User: The target is the arsenical resistance operon repressor from Bacillus subtilis: MDETKSELLRKYEQKFKALADQKRLEIMYELCQRGKTCVCDLTEIFEVTQSKLSYHLKILLDANLITKETKGTWSYYDLNDEEVNGLLSEELCCIFRKKGEGDCC

The starting antibody Fv, numbered sequentially along each chain, is: VH: QVQLVQSGAEVKKPGASVKVSCKGSGYNFRFFTIHWVRQAPGQRLEWIGEISPLLNRTKYNQKFKGRVTLTVDISASTAYMELSSLRSEDTAVYYCARANYRIALAIWGQGTLVTVSS VL: DVVMTQSPLSLPVTPGEPASISCRSSQSLLFSDGDNYLNWYLQKPGQSPQLLIYGGSNRASGVPDRFSGSGSGTDFTLKISRVEAEDVGVYYCMQSVRLRLTFGQGTKVEIK

Here is the predicted structure of the unmutated complex.
Amino acid sequence: MDETKSELLRKYEQKFKALADQKRLEIMYELCQRGKTCVCDLTEIFEVTQSKLSYHLKILLDANLITKETKGTWSYYDLNDEEVNGLLSEELCCIFRKKGEGDCC
Amino acid sequence: QVQLVQSGAEVKKPGASVKVSCKGSGYNFRFFTIHWVRQAPGQRLEWIGEISPLLNRTKYNQKFKGRVTLTVDISASTAYMELSSLRSEDTAVYYCARANYRIALAIWGQGTLVTVSS
Amino acid sequence: DVVMTQSPLSLPVTPGEPASISCRSSQSLLFSDGDNYLNWYLQKPGQSPQLLIYGGSNRASGVPDRFSGSGSGTDFTLKISRVEAEDVGVYYCMQSVRLRLTFGQGTKVEIK
């Protein structure tokens, strides 16, 4: 395996490892429904400490499955739907697509 | 067509409970969050809480914490709101609504009048 | 909680004339992608609310083009270019930037 193939496979390994956790899938789904969500609301939704939540958010962020926007002192997260839709089956994509009036599924 | 149909009006005494149903049709019920909103006579709309059928996860307005329970029956495409320990100030029309992205409440039930009187 | 404040609370209008409703939030609803987490609803007499505008300015499906939403951040406006009899009712703004959804007081539009 050349260096380019090895690097590409490591990148996808990171994404699939990030997806292989029920808590992280639930976080992604909540972001898909809500859009931009502050970390304070996420801690309330999942009833966890901010440090436990930040562990999962960092894994998702490093895998480029979510995005972060800092607005003053507030951190907001959102699903990176383009990346997620590019990785998942049609059924799973429908779970994580941002839904309008005439959307899929 | 997408629609939400709620159960009929209820008259209750203080201290009783009420359970309102909300049946969805014309869409995949499990993939959309259902929100519950009420409107007391002459008052603004007030958010009660939400339920995700896919995750069976609920969040409640703290004003109602301990008195409201939201549930779903996915096989029946139906959401339920139960409000206990009713007071006269709980007299209101109760709505269910289906959320689109960013919690745009795009589809509303017809409303259920709950009257609490002695 | 994010406080939503509407003005006016009562708006008598003449049919065929424009109407304008203001909504102010206690915190910004705008993000860097230009999206605003602000929705407008109309509740016609005896009916449930209906979505008119989402994202500050996008008309929901089936909403006539005489309705338009504008503004950004903390200040938003709903305009009806030519009021029709069927437009009477109470108009509400709502924010969805925070977990607990909050609505404005409502603006009652009626034909004078």

Advisor: All structures and binding effects here are computed predictions, not measurements.

User: What happens with heavy-chain N100Y and I103G?

Advisor: N100 rests against target G100, and I103 against target R34. The pair ranks worse than the start, which remains the incumbent. Y100 adds a hydrogen bond to the backbone of target E101, but G103 only grazes the target, and heavy-chain R57 loses its salt bridge to target E26. That indirect loss may matter, though neither edit can be singled out.

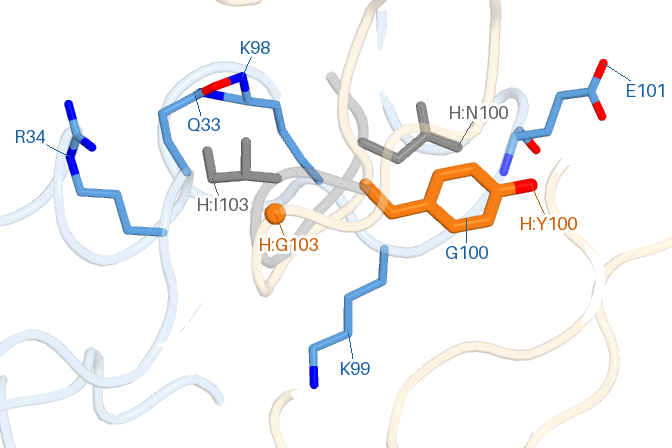
Heavy-chain N100Y and I103G near target R34, G100 and E101, with old side chains gray, new ones orange and target residues blue. Each close-up shows one of several predicted models, with close polar atoms joined by dashes; the text goes by what most predictions agree on, which may be fewer bonds.

User: What about light-chain F31V and Y37Q?

Advisor: F31 lies against target K36, E69, K71 and Y76, while Y37 covers target G35 and K36 and bonds to the latter's backbone. The modelled interaction gets weaker. Valine reaches only K36 and Y76, glutamine offers hydrogen bonds without the packing, and light-chain S32 loses its bonds to target E69. Removing both rings probably leaves this patch poorly covered.

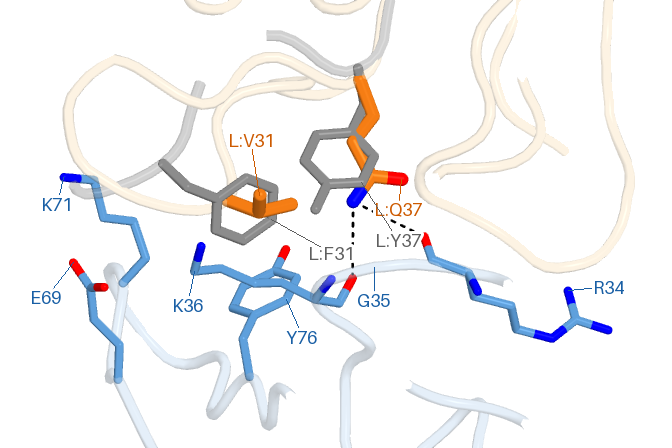
Light-chain F31V and Y37Q beside target K36, E69, K71 and Y76.

User: How do heavy-chain F32N and T33F fare?

Advisor: In CDR-H1, F32 contacts target K99 and D103, while T33 hardly reaches target Q33. This variant comes out ahead in the prediction and becomes the incumbent. N32 hydrogen-bonds to the backbone of target C105, and F33 spreads over target Y29, E30 and Q33. The ring plausibly fills space against that helix, although this step does not separate the edits.

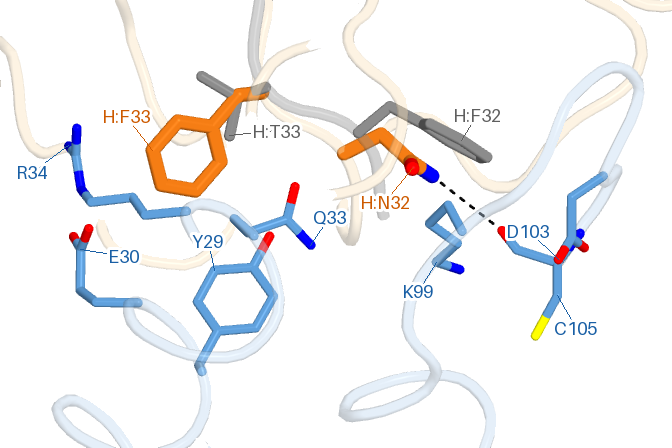
Heavy-chain F32N and T33F with target Y29, E30, Q33, K99 and C105.

User: From there, what do heavy-chain N100D and light-chain L30V do?

Advisor: N100 touches target K99 and G100, and L30 bonds through its backbone to target K71. The pair is disfavored by the calculation and dropped. V30 keeps that bond, but D100 retains only the G100 contact, and CDR-H1 loses contacts with target I95 and C104. A negative charge near target E101 may be unwelcome.

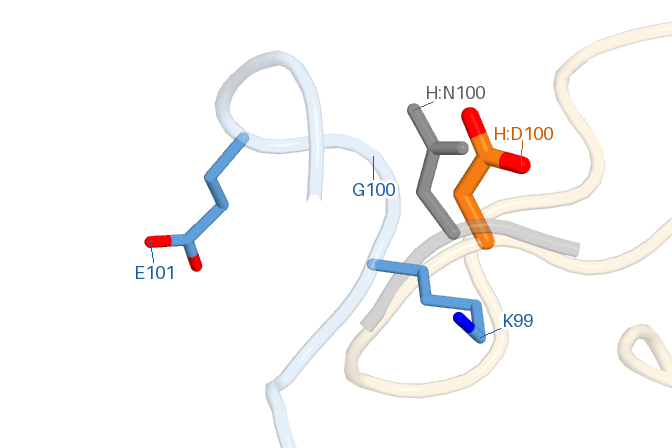
Heavy-chain N100D near target K99, G100 and E101.

User: And heavy-chain R102F with light-chain S28Y?

Advisor: Both old residues make hydrogen bonds through their backbones, R102 to target Q33 and S28 to target K71. The variant underperforms the incumbent in silico. Both bonds disappear: F102 merely brushes target Q33 and R34, while Y28 leans on K71. The bulky rings may shift their loops without adding enough packing to compensate.

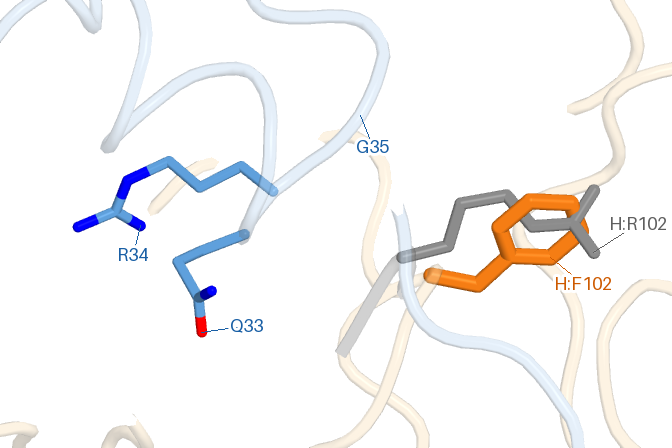
Heavy-chain R102F beside target Q33, R34 and G35.

User: What comes of heavy-chain N100L and R102K?

Advisor: N100 sits against target K99 and G100, and R102 pairs backbone to backbone with target Q33. This step ranks slightly better, so both edits carry forward. L100 contacts target G100 and E101, K102 preserves the backbone bond, and light-chain D35 gains a salt bridge to target K36. The small gain could reflect either leucine's fit or that indirect adjustment.

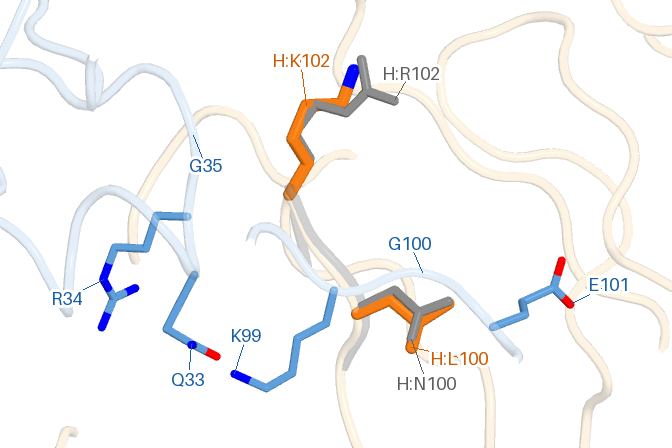
Heavy-chain N100L and R102K with target Q33, R34, G100 and E101.

User: Suppose heavy-chain K102G and I103G follow?

Advisor: K102 holds the backbone bond to target Q33, and I103 lies against target R34. The modelled interaction gets slightly stronger, making this the incumbent. G102 now bonds to the backbone of R34, which G103 scarcely touches. Heavy-chain F33 gains contact with R34, and the backbones of heavy-chain F31 and F33 bond to Q33. Paired glycines may let the loops settle closer. Since I103G also appears in a losing pair, its effect may depend on its neighbors.

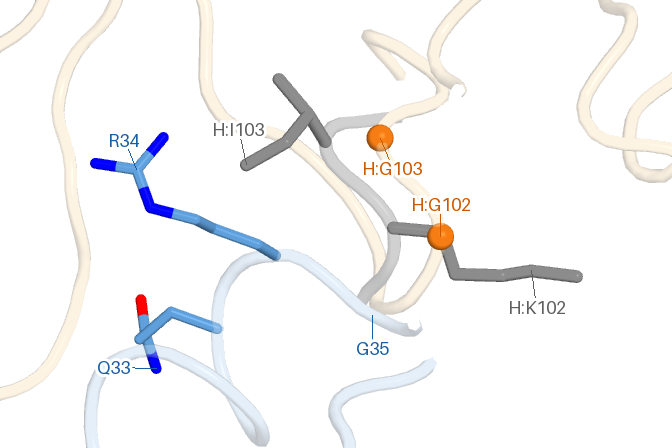
Heavy-chain K102G and I103G near target Q33, R34 and G35.

User: How about heavy-chain A104T and light-chain V97I?

Advisor: A104 has no consistent contact, and V97 touches target Y76. The result ranks about level, leaving the incumbent in place. T104 still finds no lasting partner, while I97 also reaches target K71. That extra contact apparently adds little.

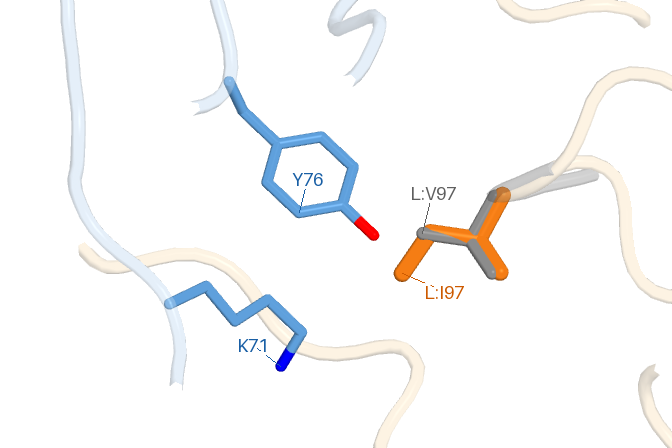
Light-chain V97I beside target K71 and Y76.

User: What is predicted for heavy-chain N28S and F33Y?

Advisor: N28 shares a backbone bond with target C104 and touches C105, while F33 covers target Y29, E30, Q33 and R34. The variant probably ranks worse and is not kept. S28 contacts target C94 and D103 instead, and Y33 hydrogen-bonds to E30 but leaves R34. The new bond may not repay the cost of taking a hydroxyl out of water, though the altered contacts at position 28 could equally be responsible.

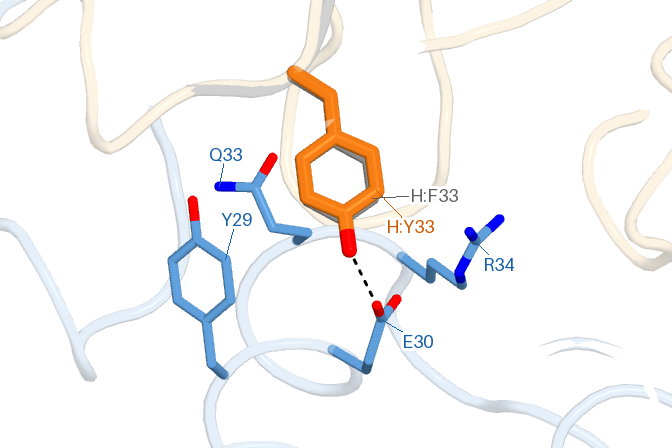
Heavy-chain F33Y with target Y29, E30, Q33 and R34.

User: What do heavy-chain N32F and L100Y change?

Advisor: N32 hydrogen-bonds to target K99 and the C105 backbone, and L100 rests on target G100 and E101. The calculation has no real preference, so the incumbent stays. F32 trades those bonds for packing against the same residues. Y100 adds a bond to E101 as light-chain S61 loses one. The target's C-terminal tail seems to accommodate either arrangement.

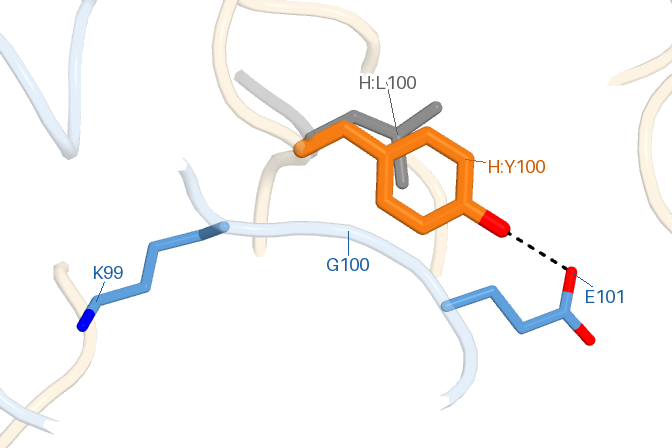
Heavy-chain L100Y near target K99, G100 and E101.

User: And light-chain F31M with L99Y?

Advisor: F31 contacts target K36, E69, K71 and Y76, while L99 meets target D41, E44 and I45. The pair comes out about even in the prediction and is not adopted. M31 keeps only K36 and Y76. Y99 retains leucine's contacts, including a backbone bond to D41, and adds a hydrogen bond to E44. A loss and a gain may cancel, or both may be minor.

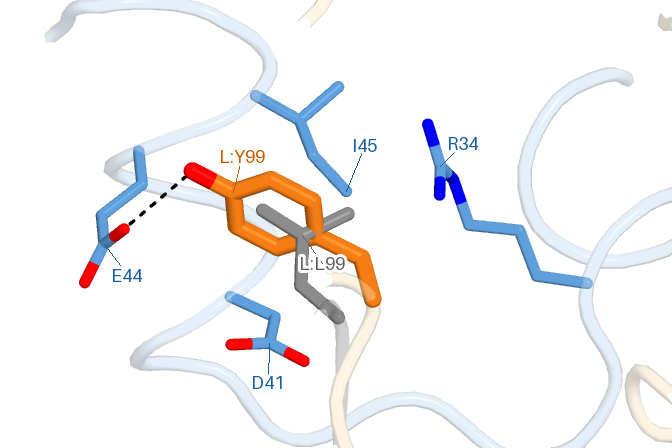
Light-chain L99Y beside target R34, D41, E44 and I45.

User: Where do heavy-chain R98H and light-chain L29D land?

Advisor: R98 bonds to the backbone of target D103, and L29 only skims target K71. The modelled interaction is essentially unchanged, and the incumbent holds. H98 gives up the bond and just grazes target K99, while D29 stays marginal. This suggests that neither side chain contributes much.

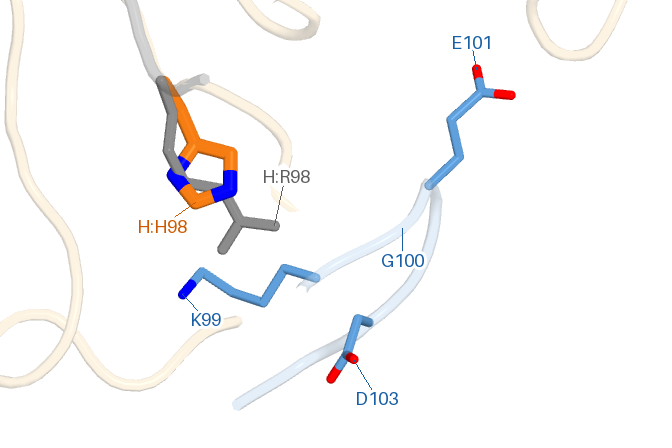
Heavy-chain R98H with target K99, E101 and D103.

User: What if heavy-chain N32F is paired with G102K?

Advisor: N32 bonds to target K99 and C105, and G102 to the backbone of target R34. The variant roughly matches the incumbent in silico and does not replace it. F32 lies against target K99, D103 and C104, and K102 returns the backbone bond to target Q33. With phenylalanine again tolerated at heavy-chain 32, T33F looks the likelier source of the earlier gain, though it is not tested alone.

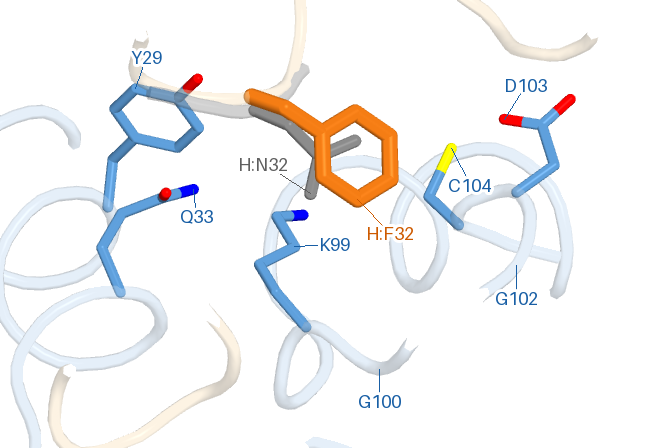
Heavy-chain N32F near target K99, D103 and C104.

User: How do heavy-chain F33S and Y101N compare?

Advisor: F33 covers target Y29, E30, Q33 and R34. Y101 fits against target G35, D78 and K98, hydrogen-bonding to the latter two. This step comes out far behind in the prediction and is discarded. S33 keeps only a backbone bond to Q33. N101 retains K98 contact and a backbone bond to target K99, and adds a bond to target C32, but loses G35 and D78. Small polar groups probably cannot replace these broad rings, although each edit's share is unknown.

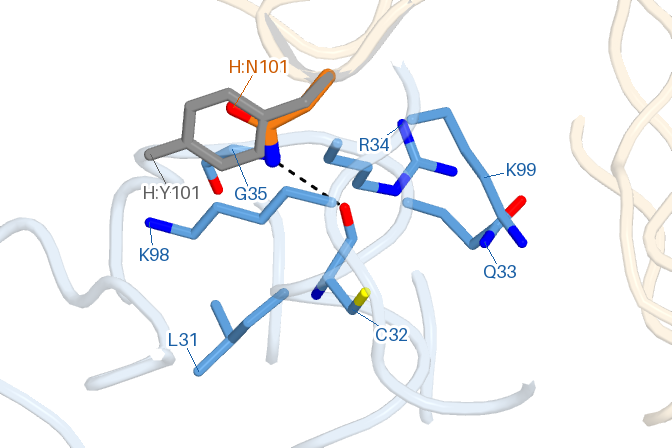
Heavy-chain Y101N among target C32, G35, K98 and K99.

User: What about heavy-chain K59M and light-chain S61K?

Advisor: K59 touches target I45, bonds to the backbones of E44 and I45, and forms a salt bridge with E47. S61 bonds through its backbone to target E101. The pair ranks about the same, so nothing carries forward. M59 nestles against E44 and I45, perhaps offsetting the lost polar contacts, and K61 keeps a bond that needs no particular side chain.

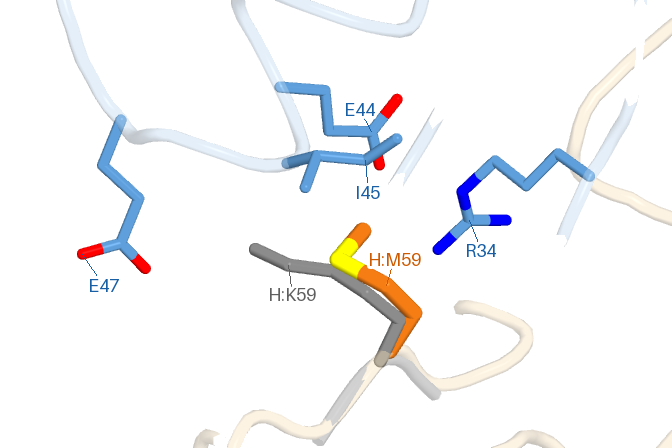
Heavy-chain K59M beside target E44, I45 and E47.

User: And heavy-chain G26W with R57W?

Advisor: G26 hardly contacts target C104. R57 forms salt bridges with target E26 and E30 and rests on F46, though it also sits near the target's positive K23. The variant is heavily disfavored by the calculation, and the incumbent stands. W26 reaches target D103, while W57 lies over target I45, F46 and E47, and heavy-chain K59 loses its bonds to the target backbone. Lost charge pairing is a likely cause, but replacing glycine could also strain CDR-H1.

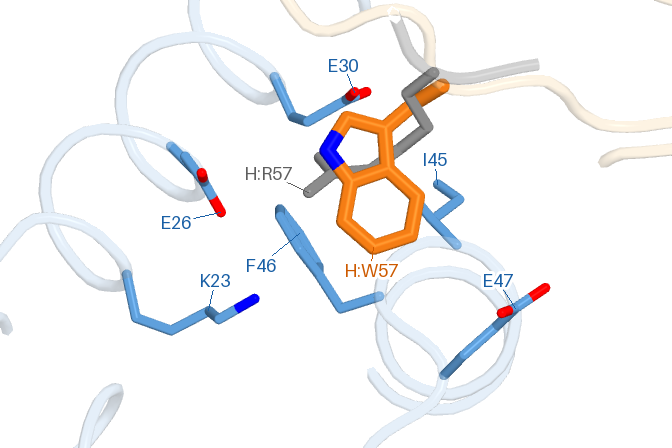
Heavy-chain R57W with target E26, E30, I45, F46 and E47.

User: Which design ranks best overall?

Advisor: The incumbent, carrying heavy-chain F32N, T33F, N100L, R102G and I103G with an unchanged light chain, ranks far better than the start, and its interface is predicted with confidence.

Its sequence is: VH: QVQLVQSGAEVKKPGASVKVSCKGSGYNFRFNFIHWVRQAPGQRLEWIGEISPLLNRTKYNQKFKGRVTLTVDISASTAYMELSSLRSEDTAVYYCARALYGGALAIWGQGTLVTVSS VL: DVVMTQSPLSLPVTPGEPASISCRSSQSLLFSDGDNYLNWYLQKPGQSPQLLIYGGSNRASGVPDRFSGSGSGTDFTLKISRVEAEDVGVYYCMQSVRLRLTFGQGTKVEIK

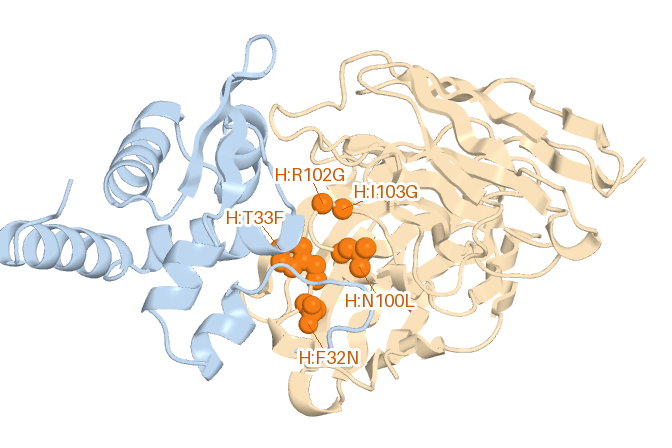
The final complex, with the target pale blue, the binder pale orange and side chains that differ from the start as orange spheres.

User: What does this target want from a binder?

Advisor: The predictions favor phenylalanine at heavy-chain 33 against the target's Y29 to R34 helix, tyrosine at heavy-chain 101 by target D78 and K98, and arginine at heavy-chain 57 facing target E26 and E30. They also favor keeping light-chain F31 and Y37 around target K36, although methionine at 31 is tolerated in one pairing. Leucine at heavy-chain 100 and glycines at 102 and 103 accompany smaller gains. Because the edits come in pairs, these assignments are inferences.

Heavy-chain 32, 59, 98 and 104 and light-chain 29, 61, 97 and 99 appear more forgiving. The calculations disfavor variants that shrink the main aromatic side chains, exchange the heavy-chain 57 charge for bulk, put aspartate at heavy-chain 100, or place a ring at heavy-chain 102 at the expense of its backbone hydrogen bond.